# Side-chain replacements in a minibinder against glucarate dehydratase

Target, bacterial glucarate dehydratase: MVAHAKDLAARYGFTTHKLKAGVFPPDHEIEVLKAINEALPGHRVRIDPNAAWSVEESIRVGRAIEHLPNDYFEDPCWGMEGMRRLRSFVRIPLATNTIVVNFEQLAAAVRTNAIDVVLLDTTFWGGLRQAFKAGVVCEKFQLGVAVHSSGELGIQLATMLHLGAALPNQNFAADAHYHHLTDDIIKGGKMPYRNGCIAVPKGPGLGVELDRDKLAQYAELYKQLGGYPYDRDPQRPEWFSITPERRFGVPRRS

Starting binder, 66 residues: MSEEDRDPGDVSNSPEYVRMAIEYIAEVRGISEEEVRRRIYAIAPEATWRRMNSDGRVKIFQELLR

Structure prediction before any mutation:
């Protein structure tokens, strides 16, 4: 994992490294994050167990890593109440993209003082205008923001870039997955990285143009492969991947 | 694992990470690594799995540990 982080820094100029956690024992994931920090001094780190930890595990991990250059501690445990309980025990800013995705939830998070950073996903908030409004409200309540996605093509990335440029209080590097793509659905192909950044597209609208032939090609591939398989559980049709059910109580259930 | 399975900027999708996760699930569950792969492919067919980003793969690993 350390060699992979070094390769990404060399290839793309990234200075922030995200560990997706909640698979291995917490002690192993702590040691991985420390090893990344040792190998890349002056770089920042992020850890995201996707709400897989209990409140007690989240406290233990948070205390063990709080001396590292963390941007934030992303959704270590599930729910606003879990995050509120954790808050008193760790010094890392608490971030979420799962428990605050609309204005009713934002109001509740402010009242309970549950989190420090809202990770703004334009898909979850219902578009650019709503995400921008959320960012302004966050600024007025002294909450941090960062732009987020769980995966995106060039149209959504262009939206995220314009959002980031418009926000007065963006405190952190965007959390995007665009560098994973081998292709795109915009004319000219993937937007290039330079020094860990992508330039905001210039021109009318979002500054990018849809490639309709590529869109048709990938629409056909979607029909062949289907959607993201874990998004739908046939035995639990009301379940959604945004709020993983298994994060209640002790995260290791097996 | 193809080069498409890498997650540059996210260490959790490297071939090494995926191998270690399968080994760990096999140990915890008391099953073979072949059985772990079979359970993975029951959730996400191999073609879908190979195109999946790290966020999706980690969620499958977490499901298998549930």
């Amino acid at each position: 994992m350390v060699a992979h982080a070094k390769d990404l820094a060399a290839r793309y100029g990234f200075t922030t490294h995200k560990l997706k956690a909640g698979v291995f024992p917490p002690d192993h994931e702590i040691e991985v994050l420390k090893a990344i920090n040792e190998a890349l001094p002056g770089h920042r780190v992020r850890i995201d167990p996707n709400a897989a930890w209990s409140v007690e595990e989240s406290i233990r991990v948070g205390r063990a890593i709080e001396h590292l250059p963390n941007d934030y501690f992303e959704d270590p445990c599930w729910g606003m109440e879990g995050m509120r309980r954790l808050r008193s025990f760790v010094r890392i800013p608490l971030a979420t993209n799962t428990i605050v995705v609309n204005f009713e939830q934002l109001a509740a998070a402010v009242r309970t003082n549950a989190i420090d950073v809202v990770l703004l996903d334009t898909t979850f908030w219902g578009g650019l205008r709503q995400a921008f409004k959320a960012g302004v409200v966050c600024e007025k309540f002294q909450l941090g923001v960062a732009v987020h996605s769980s995966g995106e093509l060039g149209i959504q990335l262009a939206t995220m870039l314009h959002l980031g440029a418009a926000l007065p209080n963006q405190n952190f590097a965007a959390d995007a997955h665009y560098h994973h793509l081998t292709d795109d659905i915009i004319k000219g192909g993937k937007m290039p990285y330079r020094n860990g950044c992508i330039a905001v597209p210039k021109g009318p609208g979002l500054g990018v143009e849809l490639d309709r032939d590529k869109l048709a090609q990938y629409a056909e591939l979607y029909k062949q492969l289907g959607g993201y398989p874990y998004d739908r559980d046939p035995q639990r049709p009301e379940w959604f991947s945004i709020t993983p059910e298994r994060r209640f109580g002790v995260p290791r259930r097996s | 694992m193809s080069e498409e399975d890498r997650d540059p900027g996210d260490v959790s999708n490297s071939p090494e990470y995926v191998r270690m996760a399968i080994e760990y699930i096999a140990e915890v569950r008391g099953i073979s690594e072949e059985e772990v792969r079979r359970r993975i492919y029951a959730i996400a067919p191999e073609a879908t799995w190979r195109r999946m980003n790290s966020d999706g793969r980690v969620k499958i690993f977490q499901e298998l540990l549930r």

In the starting complex, binder V11 rests on target A5, L19 and I36, and the binder's first helix covers target F24. Its last helix lies along target K20 to V23, while binder A44, T48 and M52 meet target P229. No experimental measurements are involved, and all structures and binding effects are computational predictions. Each trial modifies the incumbent, the best design so far, and is compared with it.

## The N-terminal segment and outlying contacts

Trial 1 tests D10G/I43E/R66N. Binder loop residue D10 grazes target K18, K20 and their surroundings, while I43 and R66 only brush target P229 and E245. Introducing these replacements decreases predicted affinity. No reliable pose emerges, and the faint original contacts do not explain the loss.

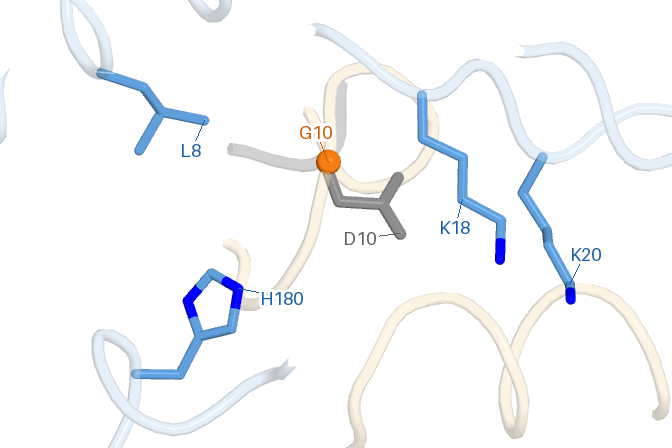
D10G near target K18, K20 and H180, with the old side chain in gray, the new in orange and target residues in blue. Only one of the repeated predictions is pictured each time, with dashes for its possible hydrogen bonds; the description keeps to bonds found in a majority of the models.

Trial 2 tests S2R/S12N. Binder S2 has no stable partner, and loop residue S12 lies against target K20, hydrogen-bonding to its backbone. Consider this pair, which tends to improve predicted binding and is carried forward. N12 keeps the serine's contacts, R2 grazes target V200, and binder D10 gains hydrogen bonds to target H4 and H180. The loop may be better seated, although neither replacement can be credited alone.

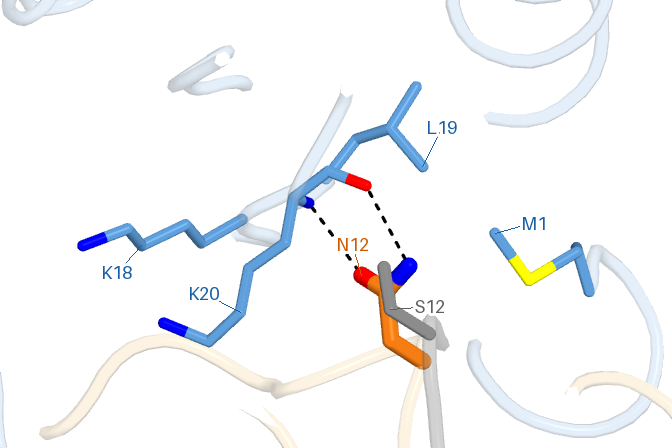
S12N beside target K18, L19 and K20.

Trial 3 tests P8D/L65F. Binder P8 sits against target T16, R46, A174 and D175, and L65, in the last helix, against target V23. The binder with both replacements is predicted to be comparable to the incumbent, which stays. D8 forms a salt bridge with target R46 but approaches the like-charged D175, so the effects may cancel. F65 preserves the leucine's contact.

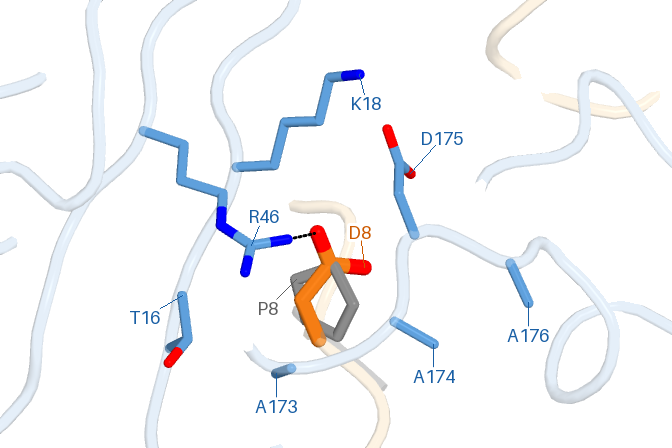
P8D among target T16, R46 and D175.

Trial 4 tests P8V/G9Y/Y17S. Beside binder P8 and its contacts, G9 pairs with the backbone of target T16 and K18, while helical Y17 covers target M1 and F24. The combination makes predicted binding weaker. Y9 keeps the pairing and reaches target L8 and F14, and V8 stays near R46, but S17 no longer touches F24. Lost aromatic packing or a strained loop could be responsible.

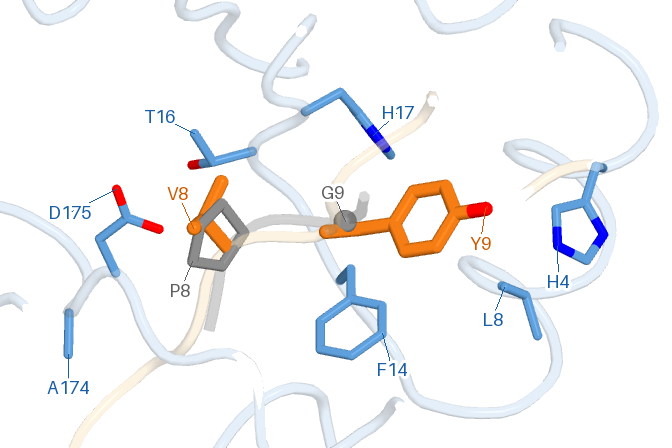
P8V and G9Y near target H4, F14, T16 and D175.

Trial 5 tests D5S/V58I/L65M. Binder strand residue D5 touches target L161 and hydrogen-bonds to the backbones of A174 and I198. Binder V58 and L65 contact target K20 and V23, respectively. Introducing the three replacements lowers computed affinity. I58 keeps its contact, but S5 loses the A174 bond and M65 scarcely reaches V23, and either loss could contribute.

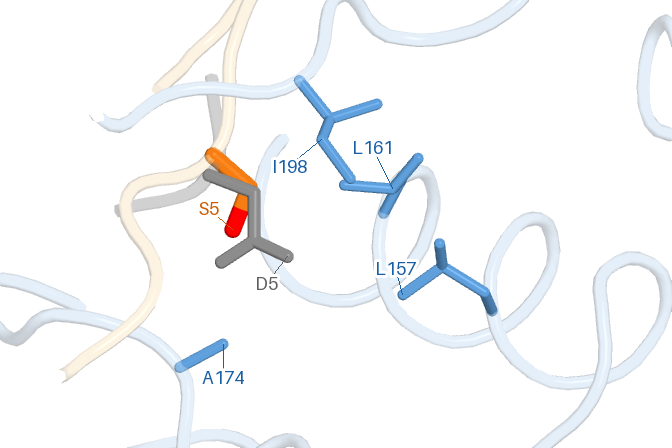
D5S near target L161, A174 and I198.

## The loop after the strand and the later helices

Trial 6 tests D7N/R51W/E63V. Binder D7 hydrogen-bonds to target H179, Y193 and the backbones of A176 and G196. Helical R51 lies on target L221 and L225, and E63 has no lasting contact. Consider this set, which tends to worsen predicted binding greatly. The variant has no dependable pose. Altered hydrogen bonding at position 7 or tryptophan bulk at 51 are possible causes.

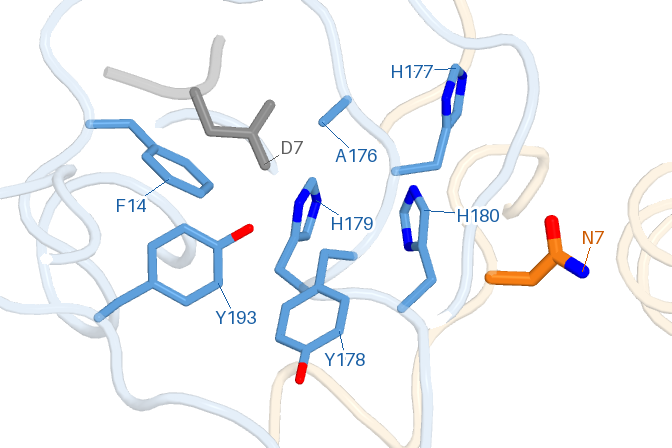
D7N, laid onto the earlier design's pose, near target A176, H179 and Y193.

Trial 7 tests S14T/T48I. Binder loop residue S14 touches target H4, and helical T48 skims target L225, Y228 and P229. This binder is a comparable hit by prediction, so the incumbent remains. T14 retains H4 and I48 settles against Y228, suggesting that both positions tolerate a little extra nonpolar bulk.

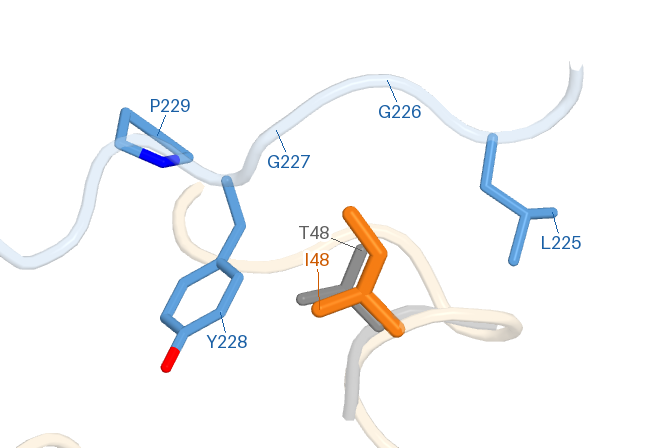
T48I beside target L225, Y228 and P229.

Trial 8 tests P8N/A21W/N53T. Binder P8 contacts target T16, R46, A174 and D175, helical A21 grazes target V23 and F24, and N53 hydrogen-bonds to the backbone of target S150. These replacements make predicted binding much weaker. No convincing pose is found. Since the similarly sized D8 is tolerated in trial 3, crowding by W21 or loss of the N53 bond may matter more than removing proline.

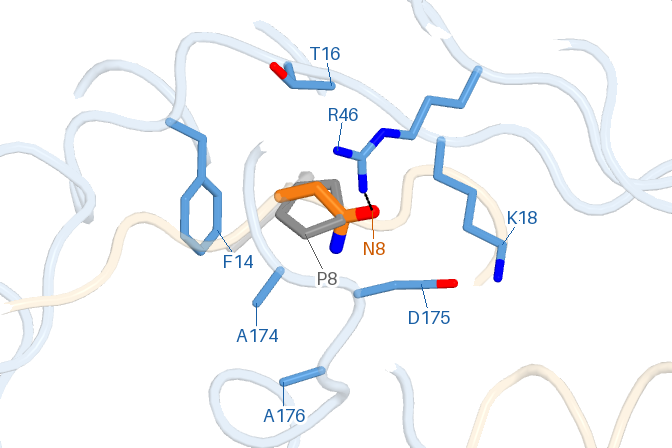
P8N near target T16, R46 and D175.

Trial 9 tests D7F/D55E. Binder D7 rests on target F14, A176 and Y193 amid its hydrogen bonds, and D55, in the last helix, forms a salt bridge with target K20. Introducing the pair greatly increases predicted affinity, and this design becomes the incumbent. F7 packs among target L157, L161, A174, A176, Y193 and I198, keeping the backbone bond to G196. E55 retains the bridge but nears the acidic target D48. Filling a hydrophobic pocket with an aromatic ring is the likelier explanation, although D7F is not tested alone.

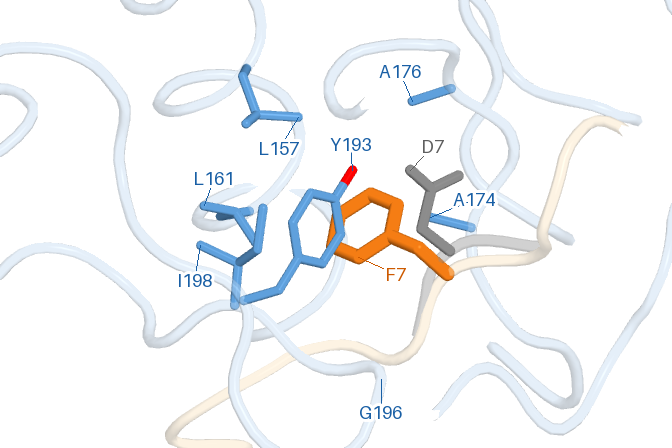
D7F among target L157, L161, Y193 and I198.

Trial 10 tests N13D/K59R. Binder loop residue N13 hydrogen-bonds to target H4 and H180, and helical K59 lies on target Y230. Consider these replacements, which tend to leave predicted binding alone and are not kept. Both new residues reproduce the old contacts, probably because their shapes are similar.

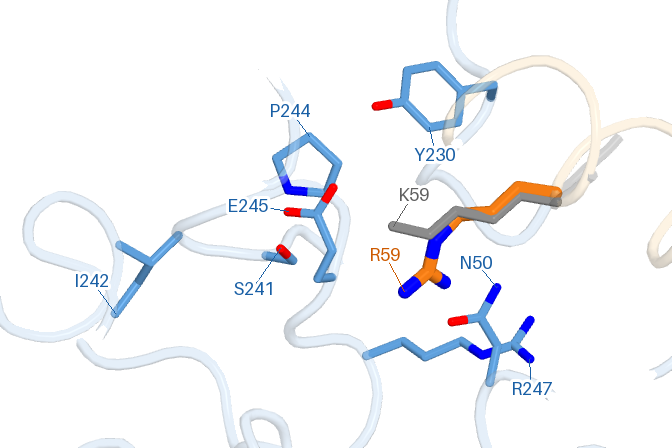
K59R near target N50 and Y230.

## The strand and the loop along target K20

Trial 11 tests D5I/N13D/R57Q. In the incumbent, binder D5 hydrogen-bonds to target Q170 and pairs with the backbone of I198. N13 engages target H4 and H180, and R57 has no regular partner. The resulting binder is a stronger predicted hit and becomes the incumbent. I5 keeps the pairing and packs against target L161 and G164, while D13 behaves like asparagine and Q57 stays unengaged. Nonpolar packing at position 5 plausibly explains the gain, which comes despite binder E55 losing its bridge to target K20.

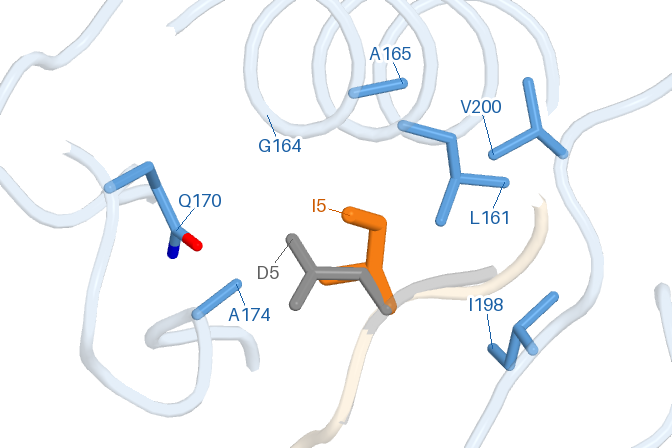
D5I beside target L161, G164 and I198.

Trial 12 tests F7Q/D10S. Binder F7 fills the hydrophobic pocket, and D10 now forms a salt bridge with target K20. The pair makes modelled binding weaker. Q7 hydrogen-bonds to target Y193 but gives up L157, L161 and I198, and S10 loses the bridge. The result fits a preference for hydrophobic bulk at position 7, though the lost charge may also count.

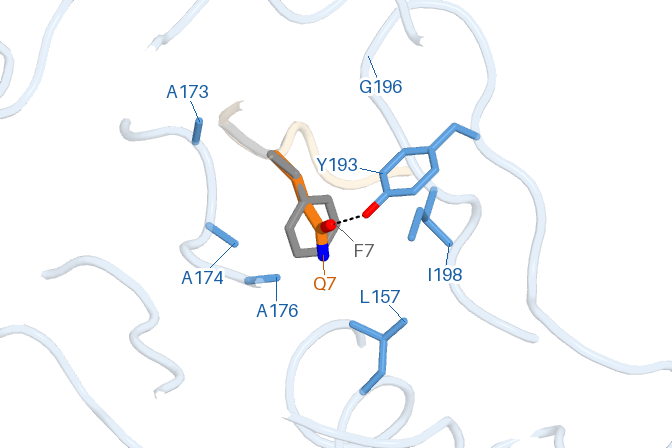
F7Q among target L157, A176, Y193 and I198.

Trial 13 tests N12I/M20L. Binder N12 hydrogen-bonds to the backbone of target K20, and helical M20 rests on target F24. Introducing these replacements decreases expected affinity. I12 still touches K20, but its side chain cannot hydrogen-bond, and the shorter L20 hardly reaches F24. Both losses may contribute.

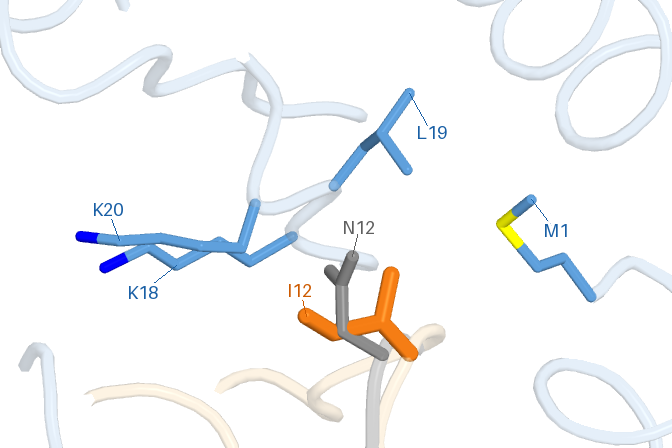
N12I beside target L19 and K20.

Trial 14 tests E4W/V11R/N12W. Binder E4 touches target C197, V11 nestles among target M1, A5, L19 and I36, and N12 bonds to target K20. Consider this combination, which tends to worsen predicted binding severely. W4 and W12 broaden their contacts, but W12 loses the hydrogen bond and R11 loses M1 and A5. Placing a long, charged side chain in a nonpolar recess is probably costly.

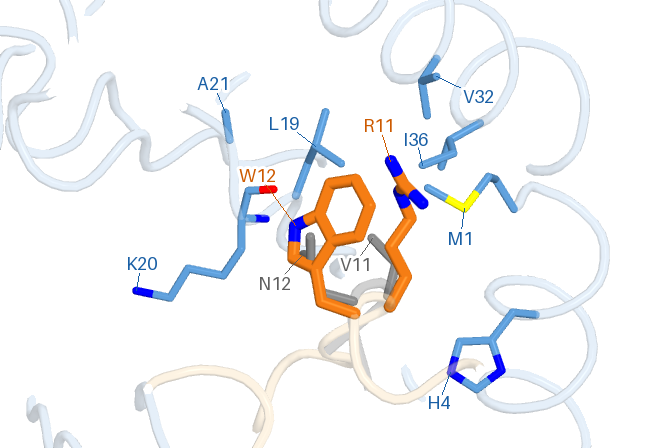
V11R and N12W near target L19, K20 and I36.

Trial 15 tests R2M/R6M/E63G. Binder R2 hydrogen-bonds to the backbones of target G164, L167 and Q170, R6 bonds to target T15 and N195, and E63 brushes target W239. The variant is predicted to match the incumbent, which is retained. Both methionines forgo those bonds but keep some packing, M6 preserves backbone pairing with target A174, and the G63 backbone bonds to target R236. The arginines' polar contacts therefore appear dispensable in this combination.

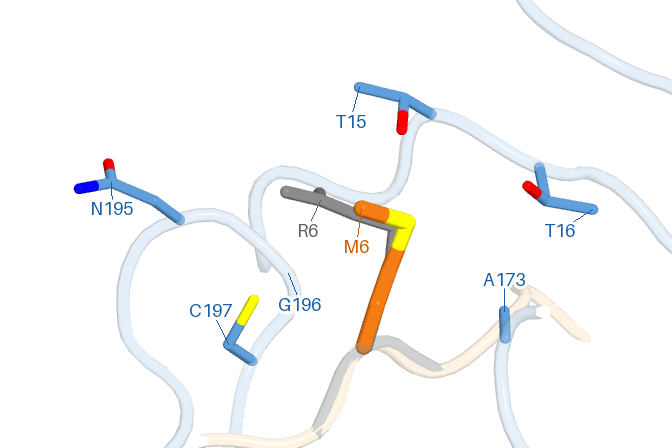
R6M near target T15, A173 and C197.

Trial 16 tests N12Q/L65R. Binder N12 bonds to the backbone of target K20, and L65 covers target V23. These replacements make predicted binding weaker. Q12 keeps the bond, yet nearby binder D10 loses its salt bridge to K20. R65 trades nonpolar packing for hydrogen bonds and approaches the like-charged target R252. Extra length at position 12 or repulsion at 65 could explain the decline.

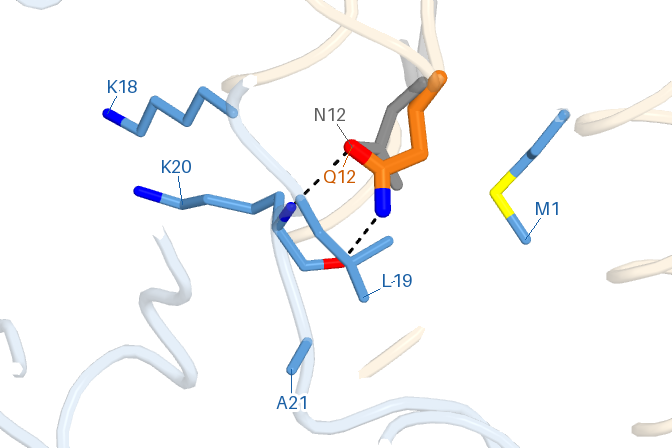
N12Q beside target M1, L19 and K20.

## The complete interface

The best design, from trial 11, carries S2R/D5I/D7F/S12N/N13D/D55E/R57Q and is predicted to bind far better than the start, in a confidently modelled pose.

Final binder: MREEIRFPGDVNDSPEYVRMAIEYIAEVRGISEEEVRRRIYAIAPEATWRRMNSEGQVKIFQELLR

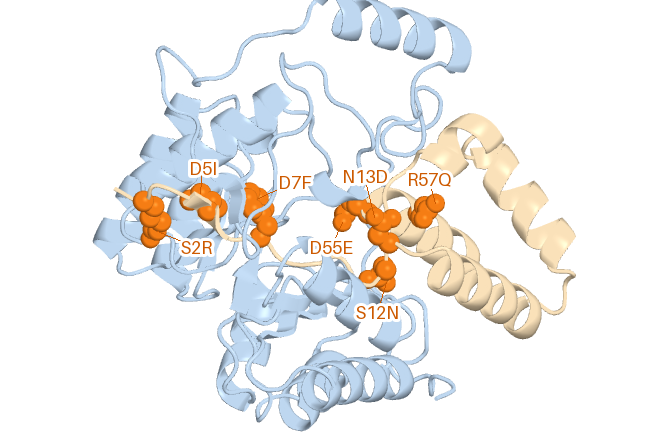
The final complex, with the target in pale blue, the binder in pale orange and side chains that differ from the start as orange spheres.

Because replacements are tested in groups, preferences at single positions are inferences. The predictions favor an extended binder segment paired with the backbones of target T16, K18, A174, G196 and I198, and anchored by nonpolar side chains. These are an aromatic ring at binder position 7 in the target's L157/L161/Y193/I198 pocket, isoleucine at 5 against target L161, and valine at 11 near target L19 and I36.

Around target K20, the predictions favor aspartate at binder position 10 and a short hydrogen-bonding residue at 12. They also favor keeping binder Y17 and M20 on target F24, binder N53 by target S150, and leucine or phenylalanine at 65 on target V23. Binder positions 2, 6, 13, 14, 48 and 59 appear more permissive. The replacements to avoid are polar residues at 7, arginine at 11 or 65, and longer or hydrophobic side chains at 12.